# Antibody variants against an EthD domain-containing protein from Sporothrix

Target sequence: MPLPLQGPAPSGAGKYVKITMFIKKLPDVSQEYFSAYWANNHVAPALRSKTFREKVRRYNQQHITAENRKQAATFGLPVLDYDGVAEFWVDSLDDWISVATDPDLAAAADGDDKNFMVQPVHVMVSFDHLVLGGDEWKPHDEVDSRL

Starting antibody Fv, with the heavy and light chains each numbered sequentially: VH: DVQLQESGPSLVKPSQTLSLTCSVTGDSKSGGHQSWIRKFPGNRLEYMGYVGIGGSTYYNPSLKSRISITRDTSKNQYYLDLNSVTTEDTATYYCANGSQSYWGQGTLVTVSA VL: DIVLTQSPATLSVTPGNSVSLSCRASQSVFVKLHWYQQKSHESPRLLIKYTKVLESGIPSRFSGSGSGTDFTLSINSVETEDFGMYFCQQVLTNIDTFGGGTKLEIK

Predicted structure:
């Protein structure tokens, strides 16, 4: 008999759907250039896209430097070999699919992935279960009149 | 706008290296990758590979041991080297920018003894 | 590798009629598919980016549709200048692939 459970499995009901993308930089692109380009240049078409702004509640980037990998190596555990992790929160998978398949956004971003990262990225879909920590961040709630 | 032009020899002997230059003029602020594509007799197009903004290259696996794409950003020039050519490398060679809205006019390279 | 299969190989049409050209991908490319026209002795001409986004200067009689694995280029009321080869291209991966082409010719 397994040990008694202290409660039910968490449910994704009523929670944001989280899309996580694991990114490797191109071999000849420096870490500093990759991080600057991704944070400041690559995001611009998405942030100008009406579909993206209306559907995505939070977009976060984890930047993974050589120093960070060195720090992680001191744990004695296998270290993942990625240079970045993109995280997107949406109300539903359908909302994410509408963003991911929007031809106007794809055209605005026009091959930009080839400039700095390996394609395709690795992806997972999940939901968050907060175990410790107090404050939720404020979701992006776009009624965007900035044009 | 952007203009691209291929240059190099039109005839190469088997086993030699095919070397082409792509010269880019006009508004070169595209900041994108630069590609080489070839068209065989019979209308088959093959994407050969590219060099990206950071100098990284990606090559078609069918060419990986024979192809080199390099650049000189100060001259806005991009280079294709294809080693150990055979008659099957006879094709029209194009360079194109990352958006592929702009292509060179193409240069026919014939490989024959 | 993602293989693109274009059909038909040759399509004969009388000017003024409408046609549809098919491109099928061996796996999903989402919307990352382009269409080109190439006439004899010319460079490929980009017509449509990302399934349906018309390139600047391309006549509105050209349109694209589809997603995933099945894509269509439509030409409404073919004009004599439209005859030539048409290619699809996937742009999902770092190394692109092209379809084998459809020849559009006068009937």
């Amino acid at each position: 008999m397994p040990l008694p459970l202290q409660g039910p499995a968490p449910s994704g009901a009523g929670k944001y759907v989280k899309i996580t993308m694991f990114i490797k930089k191109l071999p000849d692109v420096s870490q500093e250039y990759f991080s600057a380009y991704w944070a400041n240049n690559h995001v611009a078409p998405a942030l100008r896209s009406k579909t993206f702004r209306e559907k995505v509640r939070r977009y976060n980037q984890q930047h993974i430097t050589a120093e960070n990998r060195k720090q992680a190596a001191t744990f004695g555990l296998p270290v993942l070999d990625y240079d970045g992790v993109a995280e997107f929160w949406v109300d539903s998978l359908d909302d994410w699919i509408s963003v991911a398949t929007d031809p106007d956004l794809a055209a605005a971003a026009d091959g930009d992935d080839k400039n700095f990262m390996v394609q395709p990225v690795h992806v997972m879909v999940s939901f968050d279960h907060l175990v410790l920590g107090g404050d939720e961040w404020k979701p992006h709630d776009e009624v965007d009149s900035r044009l | 706008d952007v203009q691209l032009q291929e240059s190099g020899p039109s005839l190469v002997k088997p086993s030699q290296t095919l070397s082409l230059t792509c010269s880019v003029t006009g508004d070169s602020k595209s900041g994108g990758h630069q590609s080489w594509i070839r068209k065989f007799p019979g209308n088959r197009l093959e994407y050969m590979g590219y060099v990206g903004i950071g100098g990284s290259t990606y090559y078609n696996p069918s060419l990986k041991s024979r192809i080199s794409i390099t650049r000189d950003t100060s001259k806005n020039q991009y280079y294709l080297d294809l080693n150990s050519v055979t008659t099957e490398d006879t094709a029209t060679y194009y360079c194109a920018n990352g958006s592929q809205s702009y292509w060179g006019q193409g240069t026919l390279v014939t490989v024959s003894a | 590798d993602i293989v693109l299969t274009q059909s038909p190989a040759t399509l004969s049409v009388t000017p003024g009629n409408s046609v549809s050209l098919s491109c099928r991908a061996s796996q999903s490319v989402f919307v990352k598919l382009h269409w080109y026209q190439q006439k004899s002795h010319e460079s490929p001409r980009l017509l449509i980016k990302y399934t349906k986004v018309l390139e600047s200067g391309i006549p509105s009689r050209f349109s694209g549709s589809g997603s995933g694995t099945d894509f269509t280029l439509s030409i409404n009321s073919v004009e004599t200048e439209d005859f030539g080869m048409y290619f699809c291209q996937q742009v999902l991966t770092n190394i692109d692939t092209f379809g084998g082409g459809t020849k559009l010719e006068i009937k």

All structures and outcomes here come from computational predictions, and none has been measured in an experiment.

## Trial 1: heavy G32A

Heavy G32, in CDR-H1, only grazes target N115 and is changed to alanine. The change is predicted to be harmless but no improvement. A32 makes no lasting contact, so the added methyl seems to offer the interface nothing. The starting design stays.

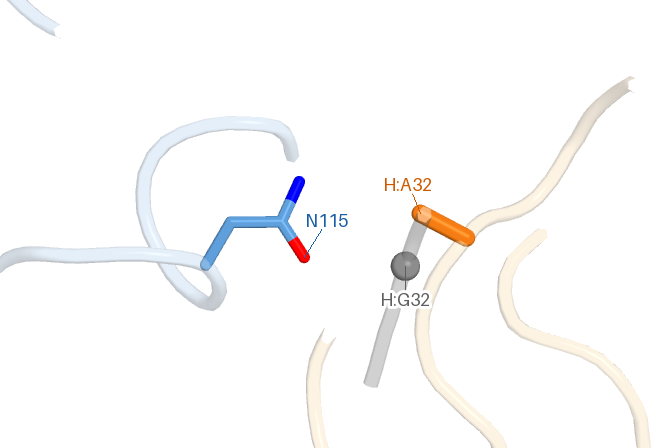
Heavy G32A beside target N115, with the old side chain gray, the new one orange and target residues blue. These views use one predicted model apiece and draw its polar contacts as dashes; some don't hold up in repeat predictions, and the text doesn't count them.

## Trial 2: light K49R

Framework residue light K49, which forms a salt bridge with target D110, becomes arginine. The prediction is essentially unchanged. R49 forms the same bridge, suggesting that either positive side chain serves here. K49 is retained.

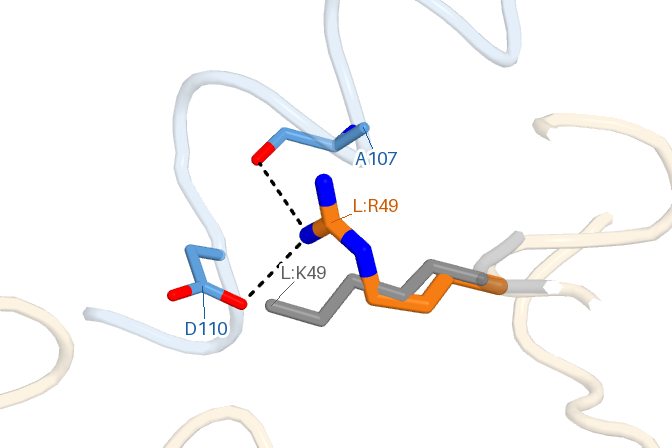
Light K49R with target A107 and D110.

## Trial 3: heavy Y50M, heavy S99Y, light K32I

Heavy Y50 in CDR-H2 packs against target K114, heavy S99 in CDR-H3 brushes target D110, and light K32 in CDR-L1 forms a salt bridge with target D113. Replacing them together is predicted to be severely damaging, and the variant cannot be placed reliably on the target. Losing the ring, adding bulk near D110 or removing the charge could each be responsible. None of the changes is kept.

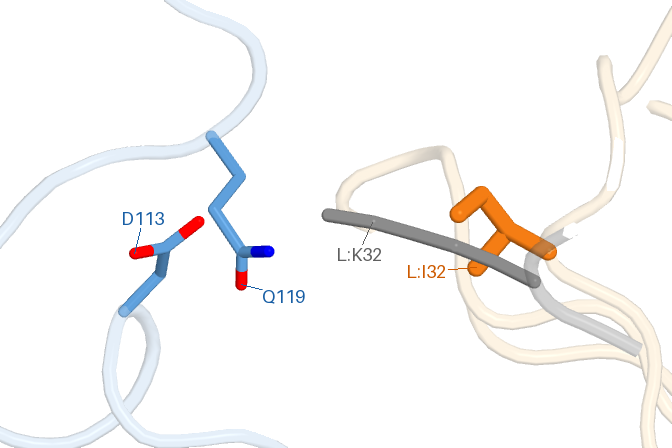
Light K32I, laid onto the earlier design's pose, with target D113 and Q119.

## Trial 4: heavy G54S

Heavy G54, in CDR-H2, has no consistent contact with the target. Serine here is predicted to stabilize the complex. S54 rests against target Y33, so a small side chain probably supplies packing that glycine cannot. Contacts also shift elsewhere: light F30 gains target I97, while light Y50 loses target A107 and G111. This becomes the best design so far.

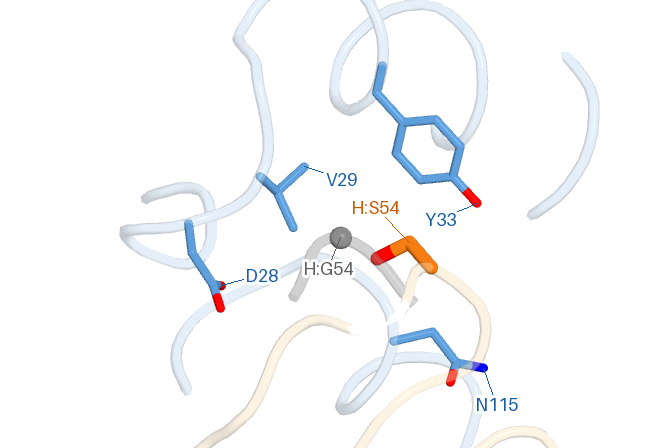
Heavy G54S with target D28, V29, Y33 and N115.

## Trial 5: light F30L, light V53L

Light F30 in CDR-L1 lies against target I97 and A100, and light V53 in CDR-L2 against target P103. Both become leucine, a pairing predicted to be helpful. L30 only skims A100, while L53 stays on P103, now joined there by light Y50 and K52. CDR-L2 may fit better around this nonpolar proline, although neither change can be credited alone. Both carry forward.

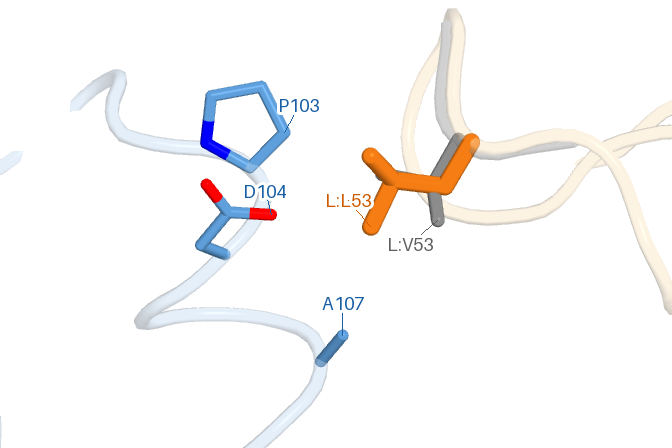
Light V53L with target P103, D104 and A107, the old binder laid onto the new pose.

## Trial 6: heavy S56Y, light Y50L, light L92M

Heavy S56 in CDR-H2 lightly touches target L26, D28, V29 and N115. Light Y50 in CDR-L2 covers target P103, A106 and A107 and hydrogen-bonds to D110 and the G111 backbone. Light L92 in CDR-L3 grazes target Q119 and P120. Together, the changes are predicted to destabilize the complex greatly.

Heavy Y56 gains packing and hydrogen bonds around target K114 and N115, but heavy I53 loses N115 and heavy S54 loses target Y33. Light L50 gives up P103 and the tyrosine's hydrogen bonds, and light M92 hardly reaches Q119. The losses apparently outweigh the gains, and the variant is dropped.

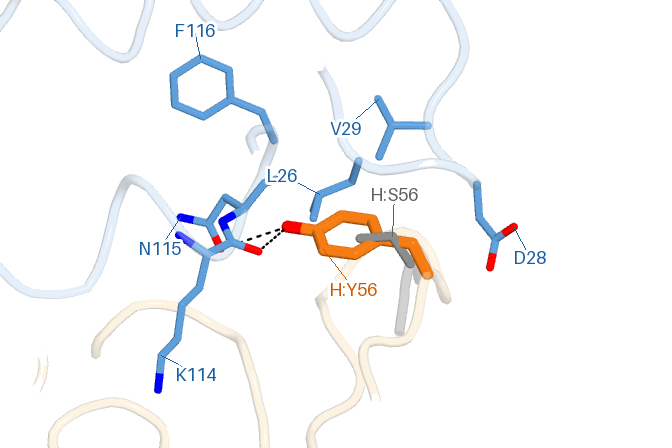
Heavy S56Y with target L26, D28, V29, K114, N115 and F116.

## Trial 7: heavy H33Y, light T51A, light L92F

Heavy H33 in CDR-H1 packs against target K114, light T51 in CDR-L2 makes no regular contact, and light L92 sits loosely by target Q119 and P120. The combination is predicted to be advantageous.

Heavy Y33 spans target G111 and K114, while light A51 remains out of contact. Light F92 packs on P120 and hydrogen-bonds through its backbone to Q119. The backbones of light T93 and N94 gain bonds to K114, though heavy Y47 loses its own. The larger rings may seat the loops more snugly, but their separate effects are unknown. The whole set enters the best design so far.

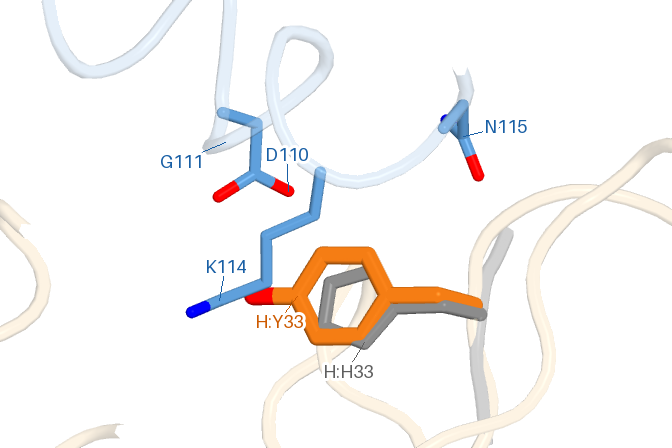
Heavy H33Y with target D110, G111, K114 and N115.

## Trial 8: light V91W

Light V91, in CDR-L3, has only a glancing contact with target Q119. Tryptophan in its place is predicted to be very harmful. W91 packs against target G111, and the contacts do not explain the decline, though crowding by the large ring is possible. Valine stays.

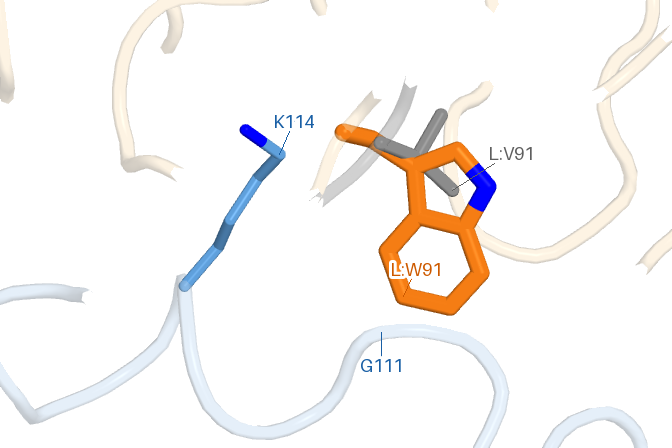
Light V91W with target G111 and K114.

## Trial 9: light V31I, light N94Q, light D96N

Light V31 in CDR-L1 packs on target T101. In CDR-L3, N94 lies against target V118 and Q119 and hydrogen-bonds to K114, the M117 and Q119 backbones and the Q119 side chain, while D96 forms a salt bridge with K114. This set is predicted to be damaging.

I31 additionally reaches target P103, but Q94 loses the bond to the Q119 side chain, and neutral N96 offers K114 only a hydrogen bond. The bridge from light K32 to target D113 also disappears. Weaker charge pairing is a plausible cause, and the changes are discarded.

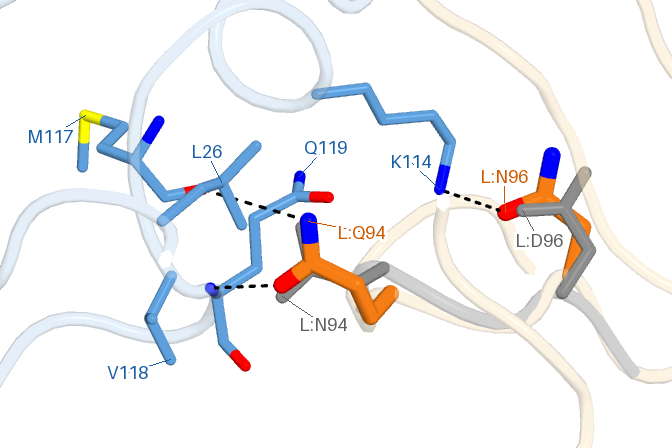
Light N94Q and D96N with target L26, K114, M117, V118 and Q119.

## Trial 10: heavy S54R, light L53D

Heavy S54 rests on target Y33 and light L53 on target P103. With both positions charged, the complex is predicted to be strongly destabilized. R54 still meets Y33, but D53 leaves P103 and only brushes target A107, and light Y50 loses P103 too. A carboxylate probably suits this nonpolar patch poorly, although the arginine may share the blame. Neither change is kept.

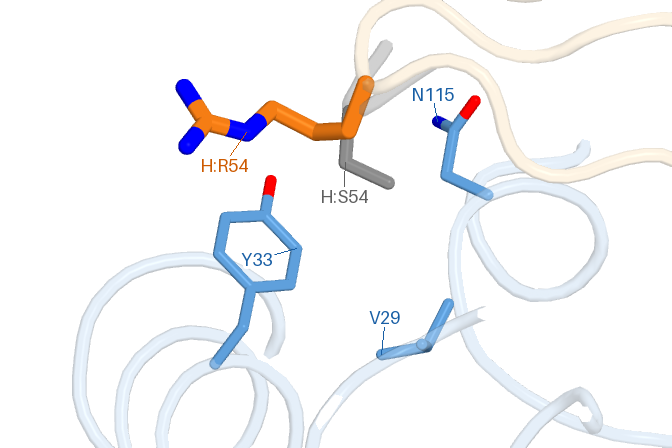
Heavy S54R with target V29, Y33 and N115.

## Trial 11: heavy S56K

Heavy S56, at the fringe of target L26, D28, V29 and N115, becomes lysine. The change is predicted to be harmful. K56 packs against D28 without forming a salt bridge, and heavy I53 loses its backbone bond to N115. That bond also vanished in the variant carrying Y56, hinting that large side chains here displace the loop. Serine remains.

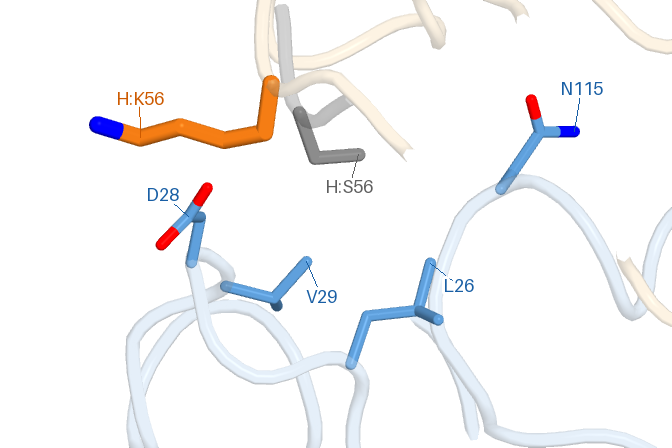
Heavy S56K with target L26, D28, V29 and N115.

## Trial 12: heavy Y33E, light Y50I

Heavy Y33 covers target G111 and K114, while light Y50 packs on target P103, A106 and A107 and hydrogen-bonds to D110. Exchanging both tyrosines is predicted to be highly damaging. E33 gains a salt bridge to K114 but loses G111, and I50 keeps the packing without the D110 bond. Backbone bonds from light F92, T93 and N94 are lost as well. The new charge pair apparently cannot compensate, so the variant is set aside.

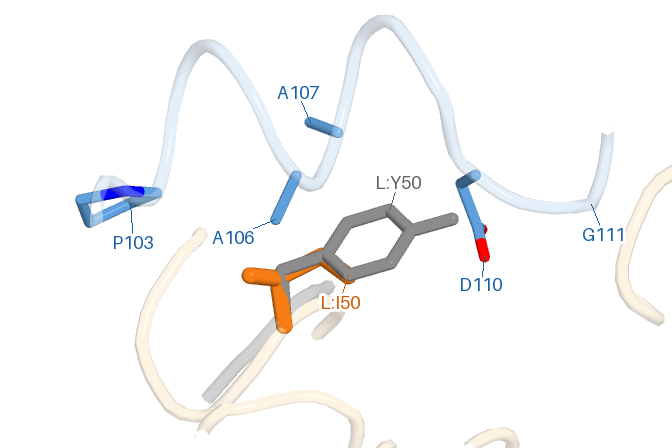
Light Y50I with target P103, A106, A107, D110 and G111.

## Trial 13: light Y50L

Light Y50, with its ring on target P103, A106 and A107 and its hydrogen bond to D110, is now changed alone. Leucine is predicted to destabilize the complex sharply. L50 retains the alanines but loses P103 and the D110 bond. Since the isoleucine variant kept the packing and also fared badly, the hydroxyl may matter alongside the ring. This loss could also account for much of trial 6. Tyrosine stays.

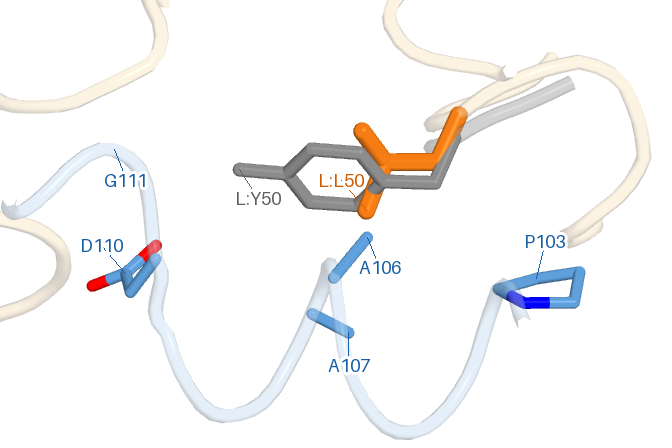
Light Y50L with target P103, A106, A107, D110 and G111.

## Trial 14: heavy S56Y, light V31T, light D96W

Heavy S56 skirts target L26, D28, V29 and N115, light V31 packs on target T101, and light D96 pairs with target K114. The changes are predicted to be very harmful, leaving no trustworthy pose. Putting tryptophan in place of the lysine's acidic partner is a likely contributor, as is bulk at heavy 56, but the effects cannot be separated. The variant is dropped.

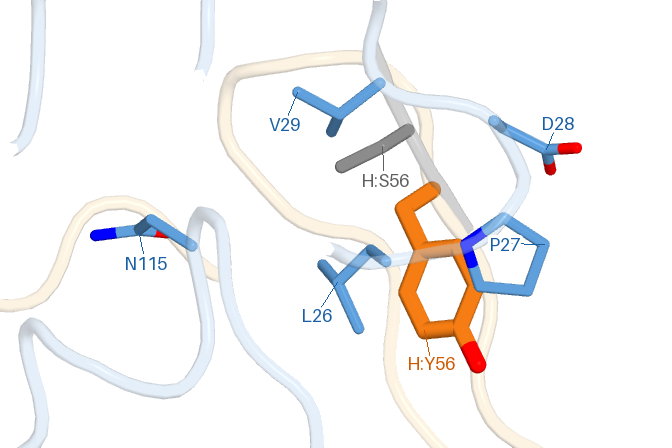
Heavy S56Y with target L26, P27, D28, V29 and N115.

## Final design and what the target wants

The best design overall comes from trial 7 and carries heavy H33Y and G54S with light F30L, T51A, V53L and L92F. It is predicted to be far better than the start, with a confidently modelled interface.

Final sequence: VH: DVQLQESGPSLVKPSQTLSLTCSVTGDSKSGGYQSWIRKFPGNRLEYMGYVGISGSTYYNPSLKSRISITRDTSKNQYYLDLNSVTTEDTATYYCANGSQSYWGQGTLVTVSA VL: DIVLTQSPATLSVTPGNSVSLSCRASQSVLVKLHWYQQKSHESPRLLIKYAKLLESGIPSRFSGSGSGTDFTLSINSVETEDFGMYFCQQVFTNIDTFGGGTKLEIK

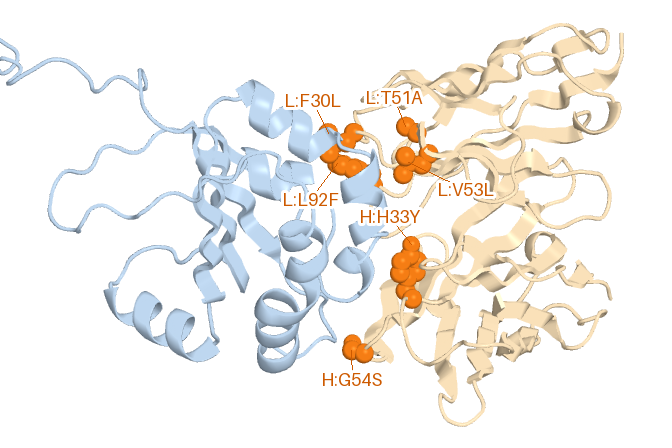
The whole final complex, with the target pale blue, the binder pale orange and side chains that differ from the start as orange spheres.

The predictions favor surrounding target K114 with aromatic rings at heavy 33 and 50, an acid at light 96 and backbone hydrogen bonds from CDR-L3. Nearby, lysine at light 32 complements target D113. Asparagine at light 94 bonds along target M117 to Q119, and phenylalanine at light 92 covers P120.

The clearest single preference is for tyrosine at light 50, combining packing on target P103, A106 and A107 with a hydrogen bond to D110. A nonpolar residue at light 53 also appears to suit P103. In CDR-H2, the predictions favor serine at heavy 54 against target Y33, and a small residue at heavy 56 that leaves heavy I53 bonded to target N115.

They disfavor leucine at light 50, tryptophan at light 91 and lysine at heavy 56. Less certainly, since these changes come in combinations, they argue against an acid at light 53 or heavy 33 and against removing the charges at light 32 and 96.